# A minibinder on the helical surface of the FGD3 DH domain

The binder covered a helical surface on the DH domain of FYVE, RhoGEF and PH domain-containing protein 3 (FGD3) from Pongo abelii, where a hydrophobic patch lay among polar and charged side chains.

Target sequence: KLLHIAQELLHTEETYVKRLHLLDQVFCTRLTDAGIPPEVIMGIFSNISSIHRFHGQFLLPELKTRITEEWDTNPRLGDILQKLAPFLKMYGEYVKNFDRAVGLVSTWTQRSPLFKDVVHSIQKQEVCGNLTLQHHMLEPVQRVPRYELLLKDYLKRLPQDAPDQKDAERSLELISTAANHSNAA

Starting binder, 69 residues: SAMKLLKELFDIFIELHNLKRRGKDSPEIVEKIRKRFDEIAEKAEKIADDEDKEYLKEAREQFEELLNQ

Co-folded model of the target and the binder:
Amino acid sequence: KLLHIAQELLHTEETYVKRLHLLDQVFCTRLTDAGIPPEVIMGIFSNISSIHRFHGQFLLPELKTRITEEWDTNPRLGDILQKLAPFLKMYGEYVKNFDRAVGLVSTWTQRSPLFKDVVHSIQKQEVCGNLTLQHHMLEPVQRVPRYELLLKDYLKRLPQDAPDQKDAERSLELISTAANHSNAA
Amino acid sequence: SAMKLLKELFDIFIELHNLKRRGKDSPEIVEKIRKRFDEIAEKAEKIADDEDKEYLKEAREQFEELLNQ
């Protein structure tokens, strides 16, 4: 039912924030502290810090409160997800930069033993799940389409006259546009 | 660029949201935050292309909604 879809959204958002933390607070921070030039750091990680902050400081806490504490009296997602709309521009920027970012990782892994050693050291940690930095960098590209799929399923189950109907429809429209841009990149 | 200014607007939105969530949004603080948002939004609107203007419009709408909570 609706609650199961909302719980899936919450659980996958919790996982996503952990993956953003890995990019922003582990890979980016360790490479910066090791002395990798700021222009390389910005080229690889782009606006990941802004993405991480929005999800960790706003979206996850809002979803958690709504779904675990307020759902019985306020079963709505559309109002919260609409707040993603202006932020989705950041995902477009991230996606447009993705090929450049992967290229920089490849180049610096080949040309800088320091860069290579830091990245490989982090990749050995259990939190990386035996996946490369490049794999983790793909997570934001894939997240927006996941929101679209969850919202489509949510709307199929939402009563036609539910208070959340208009807000959820607007959220889906905005997110679907952004998901198409992410896929096309 | 309009993108850098848009990032600043998101930081301001998150700041106000967190203050309201913690009950630390005194009228004095809210007014300072509103002025910072308006200043940056006006700058962004002057240099934005049509696509960025749509994102800025939505950002302003969400900020105004937050102010009224």

The binder's first helix ran across target F54, F58, P86, F87 and M90, while its third helix lay against target K83, P86 and K89 and reached R170. All structures and outcomes here were computed predictions, not laboratory measurements. Each variant was made from the running best, initially the starting binder.

## Charged contacts around the hydrophobic patch

With D11S, predicted affinity decreased relative to the starting binder. In the first helix, D11 had formed a salt bridge with target R53, which a short, neutral serine could not replace. Losing that pair was the likely cost, although the variant could not be placed reliably on the target. The aspartate stayed.

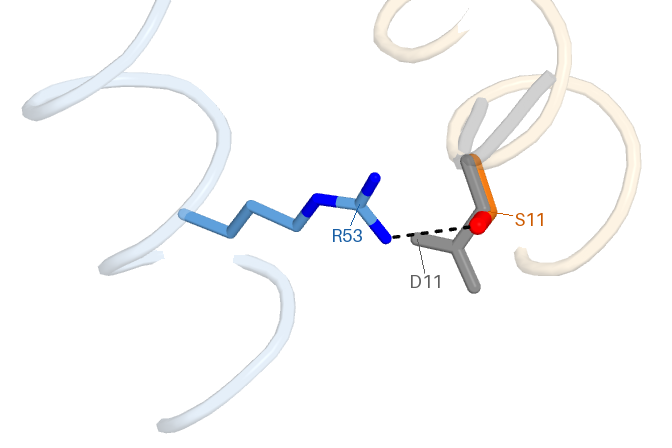
D11S is shown beside target R53, with the old side chain in gray, the new one in orange and the target residue in blue. These views use one predicted model apiece and draw its polar contacts as dashes; the description keeps to bonds found in a majority of the models.

For M3Q with E51Q, the prediction was weaker binding. Binder M3, in the first helix, had rested against target K89, M90 and E93, while binder E51, in the third, had paired with that same lysine. The glutamines probably sacrificed hydrophobic packing, charge pairing or both, but no dependable structure emerged and neither mutation was tested alone. Both were discarded.

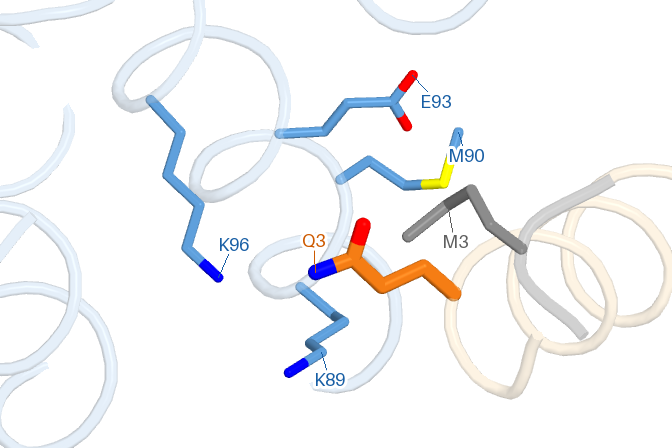
M3Q is shown with target K89, M90, E93 and K96.

## The third helix against target P86

E58R with Q62V sent predicted binding up, and this variant became the running best. Binder E58 had touched target A85 and P86 and formed a salt bridge with R170; the arginine lay against target P86 and L174 instead. At binder position 62, valine kept the contacts with target K83 and P86 but gave up Q82.

The arginine's long aliphatic stem and the compact valine may have suited the nonpolar surface around the proline, though their contributions could not be separated. The gain came despite the lost salt bridge and a lost hydrogen bond from binder R21 to the backbone of target P61.

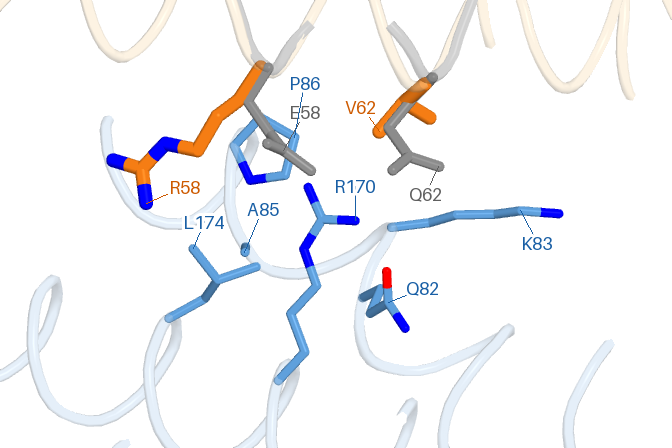
E58R and Q62V are shown with target Q82, K83, A85, P86, R170 and L174.

After Y55L, modelled binding deteriorated sharply. This third-helix tyrosine had leaned on target P86 and K89, and with leucine there was no convincing bound arrangement. Hydrophobicity alone was apparently insufficient, suggesting that the ring's breadth, its reach or its hydroxyl mattered. The tyrosine was retained.

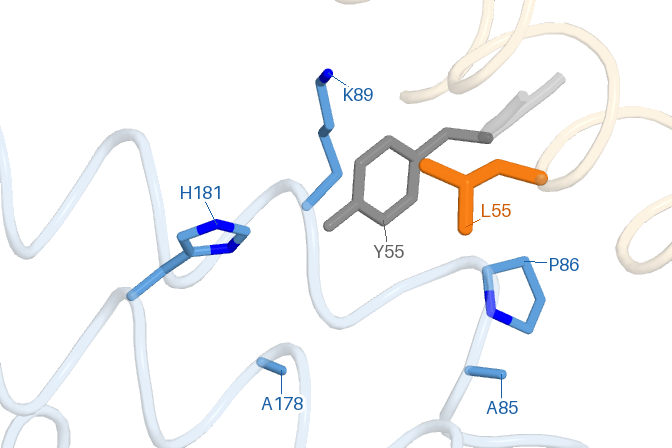
Y55L is shown with target A85, P86, K89, A178 and H181.

## Along the first helix and the neighboring rim

The computed effect of K7Q on binding was favorable, and the mutation was carried forward. Lysine and glutamine both sat against target S50 and M90, so the local contacts did not explain the gain. Elsewhere, binder F10 picked up target F54, binder V62 lost target P86, and binder R58 came near the similarly charged target R170. A small adjustment in how the helices sat may have helped overall.

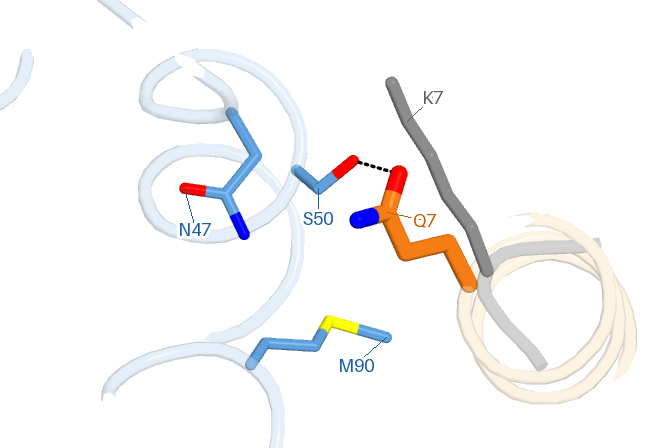
K7Q is shown with target N47, S50 and M90.

With H17Y and N18Q together, predicted affinity increased greatly, giving a new running best. The tyrosine preserved the histidine's packing against target F58 and E62 and its hydrogen bond to E62, and also reached target Q57. Binder N18 had only grazed Q57, whereas the longer glutamine packed against it and hydrogen-bonded to its backbone.

Binder Q7 also gained a hydrogen bond to target N47, while binder R21 lost its salt bridge with target E62 and settled against P61. The larger side chains plausibly closed a gap around target Q57, but this variant alone could not apportion the credit.

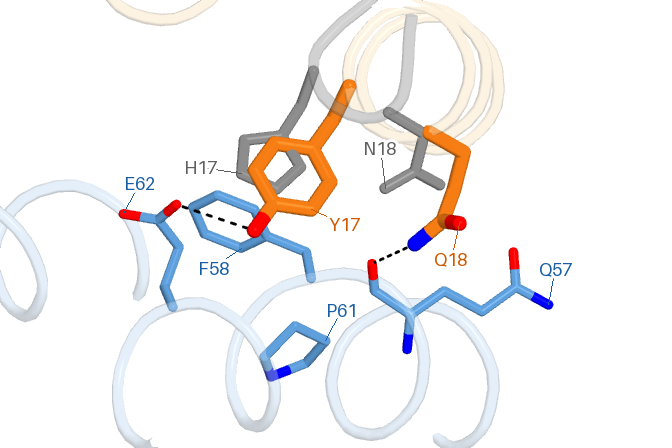
H17Y and N18Q are shown with target Q57, F58, P61 and E62.

For F13P with E65R, the prediction was much weaker binding, and the pair was dropped. Binder F13 had packed against target F58, while proline made no lasting contact. In the third helix, E65R merely exchanged a glancing contact with target K83 for equally faint ones with D79 and Q82. Proline seemed the likelier culprit, since it removed an aromatic contact and tends to disrupt helices. Several other first-helix contacts did rearrange, but the arginine could not be ruled out.

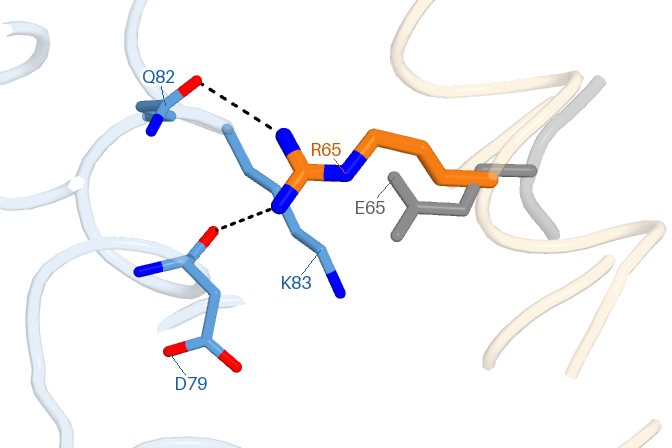
E65R is shown with target D79, Q82 and K83.

R21M left predicted binding essentially flat, and the running best was unchanged. The arginine, toward the end of the first helix, had touched target P61; methionine found no stable partner. Either that peripheral contact was worth little, or a new contact between binder R58 and target L174 offset its loss.

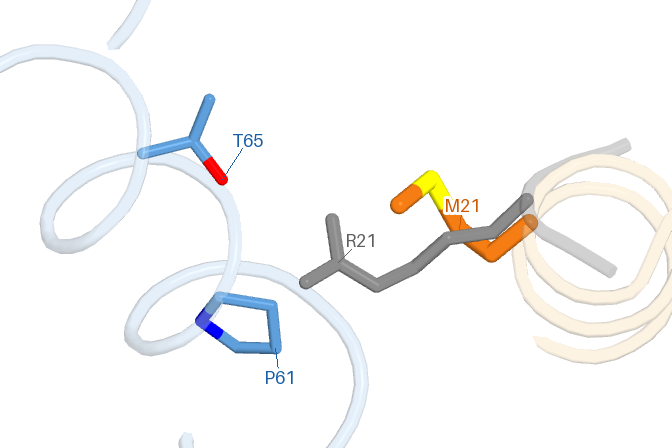
R21M is shown with target P61 and T65.

After D11K with I14E, modelled binding deteriorated severely. Binder D11 had paired with target R53, and binder I14 had packed against target R53, F54 and Q57. No trustworthy complex was obtained, but the chemistry suggested two problems: lysine would face a positive arginine, and glutamate would bring a charge against an aromatic surface. Neither mutation was kept.

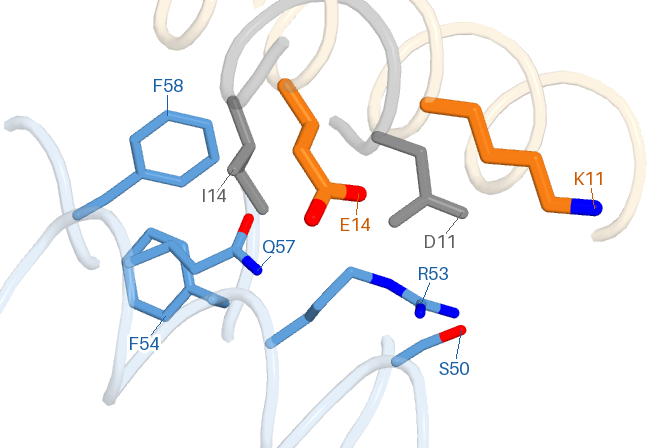
D11K and I14E are shown with target S50, R53, F54, Q57 and F58.

The computed effect of Q7M with Q18M on binding was strongly unfavorable, so both glutamines stayed. Binder Q7 had hydrogen-bonded to target N47, and binder Q18 to the backbone of target Q57. Methionine offered similar length without the amide, so losing one or both bonds was a reasonable explanation, although the variant's placement was too uncertain to confirm it.

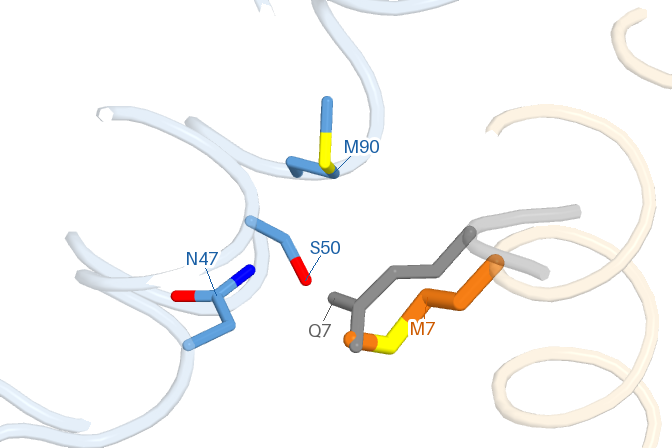
Q7M is shown with target N47, S50 and M90.

With Q7K and E65D, predicted affinity roughly matched the running best, and the pair was not adopted. The restored lysine kept target M90 but lost the glutamine's contacts with target N47 and S50. Meanwhile, binder D65 formed a salt bridge with target K83, which the glutamate had only brushed. Since glutamine had earlier outperformed lysine, the new bridge may have masked a loss, but E65D was never tested alone.

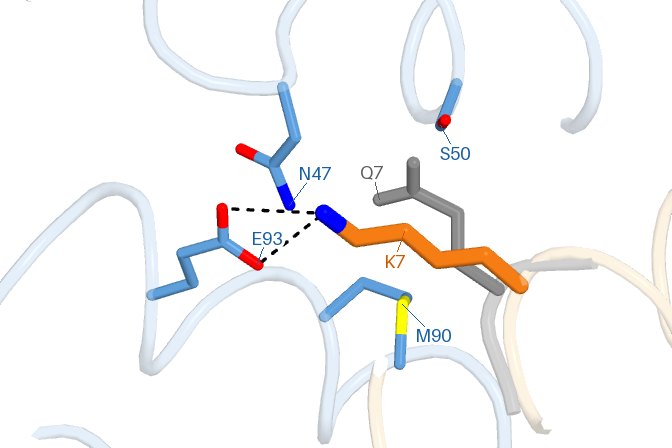
Q7K is shown with target N47, S50, M90 and E93.

For I14V, the prediction was improved binding, and the variant became the running best. Valine, one carbon smaller, held on to target F54 and Q57 while releasing R53. Binder Q7 and D11 both gained hydrogen bonds to target S50, suggesting that the smaller side chain let this stretch of helix settle closer. That apparently outweighed losing the contact of binder R21 with target P61 and the salt bridge of binder D52 with target K89.

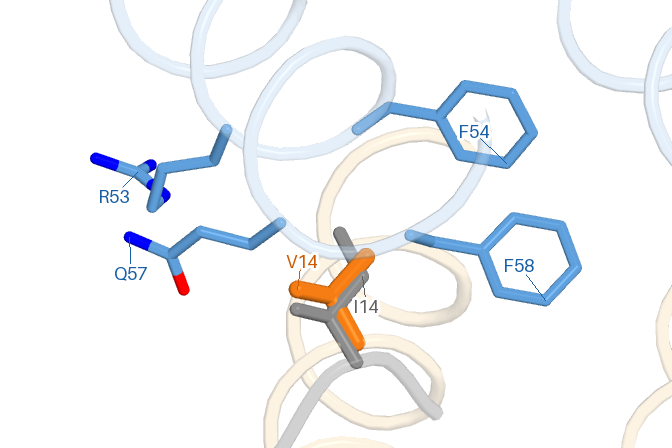
I14V is shown with target R53, F54, Q57 and F58.

## The edge at target E62 and the third helix's flank

Y17E sent predicted binding far down and was rejected. The glutamate still touched target F58 and E62, but it lost the tyrosine's contact with target Q57 and replaced the hydrogen bond to E62 with a close approach of two negative charges. Repulsion and the missing ring probably both contributed. Farther along the helix, binder Q7 lost target N47 and binder F10 lost target F54.

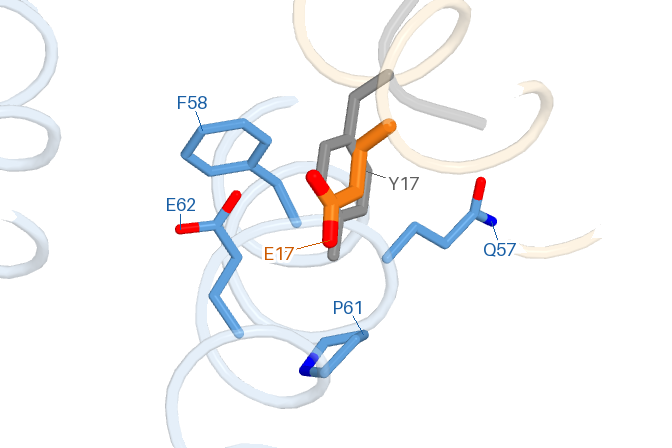
Y17E is shown with target Q57, F58, P61 and E62.

The computed effect of E54Q on binding was negligible, and it was not carried forward. Neither side chain at this third-helix position made a persistent contact with the target, which probably explained why removing the charge mattered so little.

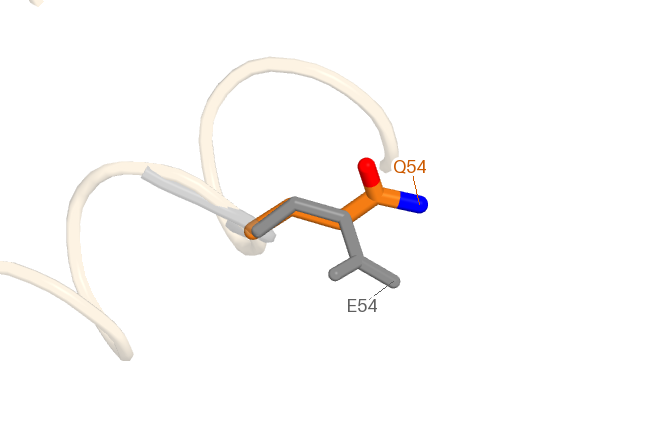
E54Q is shown with no target residue close enough to be drawn.

With Y17H, predicted affinity decreased, so the tyrosine stayed. Histidine retained the packing against target F58 and E62 and the hydrogen bond to E62, but traded packing against target Q57 for a hydrogen bond to its backbone. Because binder Q18 remained in place, this reversion isolated a benefit of tyrosine, most plausibly the broader coverage of its ring.

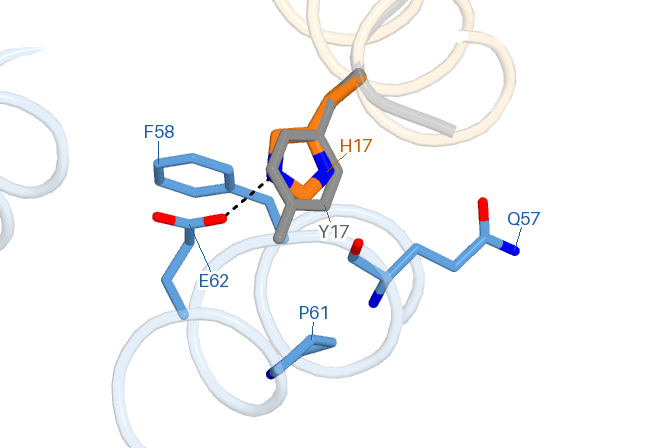
Y17H is shown with target Q57, F58, P61 and E62.

## The interface as a whole

The overall best design was the one obtained with I14V. It carried K7Q, I14V, H17Y, N18Q, E58R and Q62V, had a confidently modelled interface, and was predicted to bind far better than the starting binder.

Final sequence: SAMKLLQELFDIFVELYQLKRRGKDSPEIVEKIRKRFDEIAEKAEKIADDEDKEYLKRAREVFEELLNQ

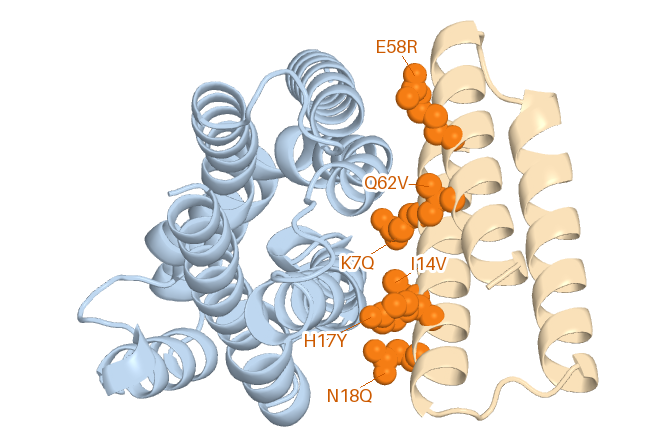
The final complex is shown with the target in pale blue, the binder in pale orange and the side chains that differ from the start as orange spheres.

The predictions favored a first helix with a nonpolar center: binder F10, F13 and a compact V14 over target F54, F58, P86 and F87, with binder M3 and L6 against target K89 and M90. Around that center they favored matched polar groups, with binder Q7 at target N47 and S50, an acidic D11 facing target R53, and Y17 reaching target E62. Binder Q18 supplied a hydrogen bond to the backbone of target Q57, although its contribution was never isolated. On the third helix, they favored tyrosine at position 55, finally nestled among target P86, K89, A178 and H181, along with the binder's R58 and V62 as a pair and its E51 beside target K89.

Binder positions 21 and 54 tolerated the mutations tried. The predictions argued against removing the acid at binder position 11, replacing tyrosine 55 with leucine, or putting a negative charge at position 17. On the less direct evidence of paired mutations, they also discouraged glutamines at binder positions 3 and 51, proline at 13, a charge at 14, and methionines in place of the amides at 7 and 18.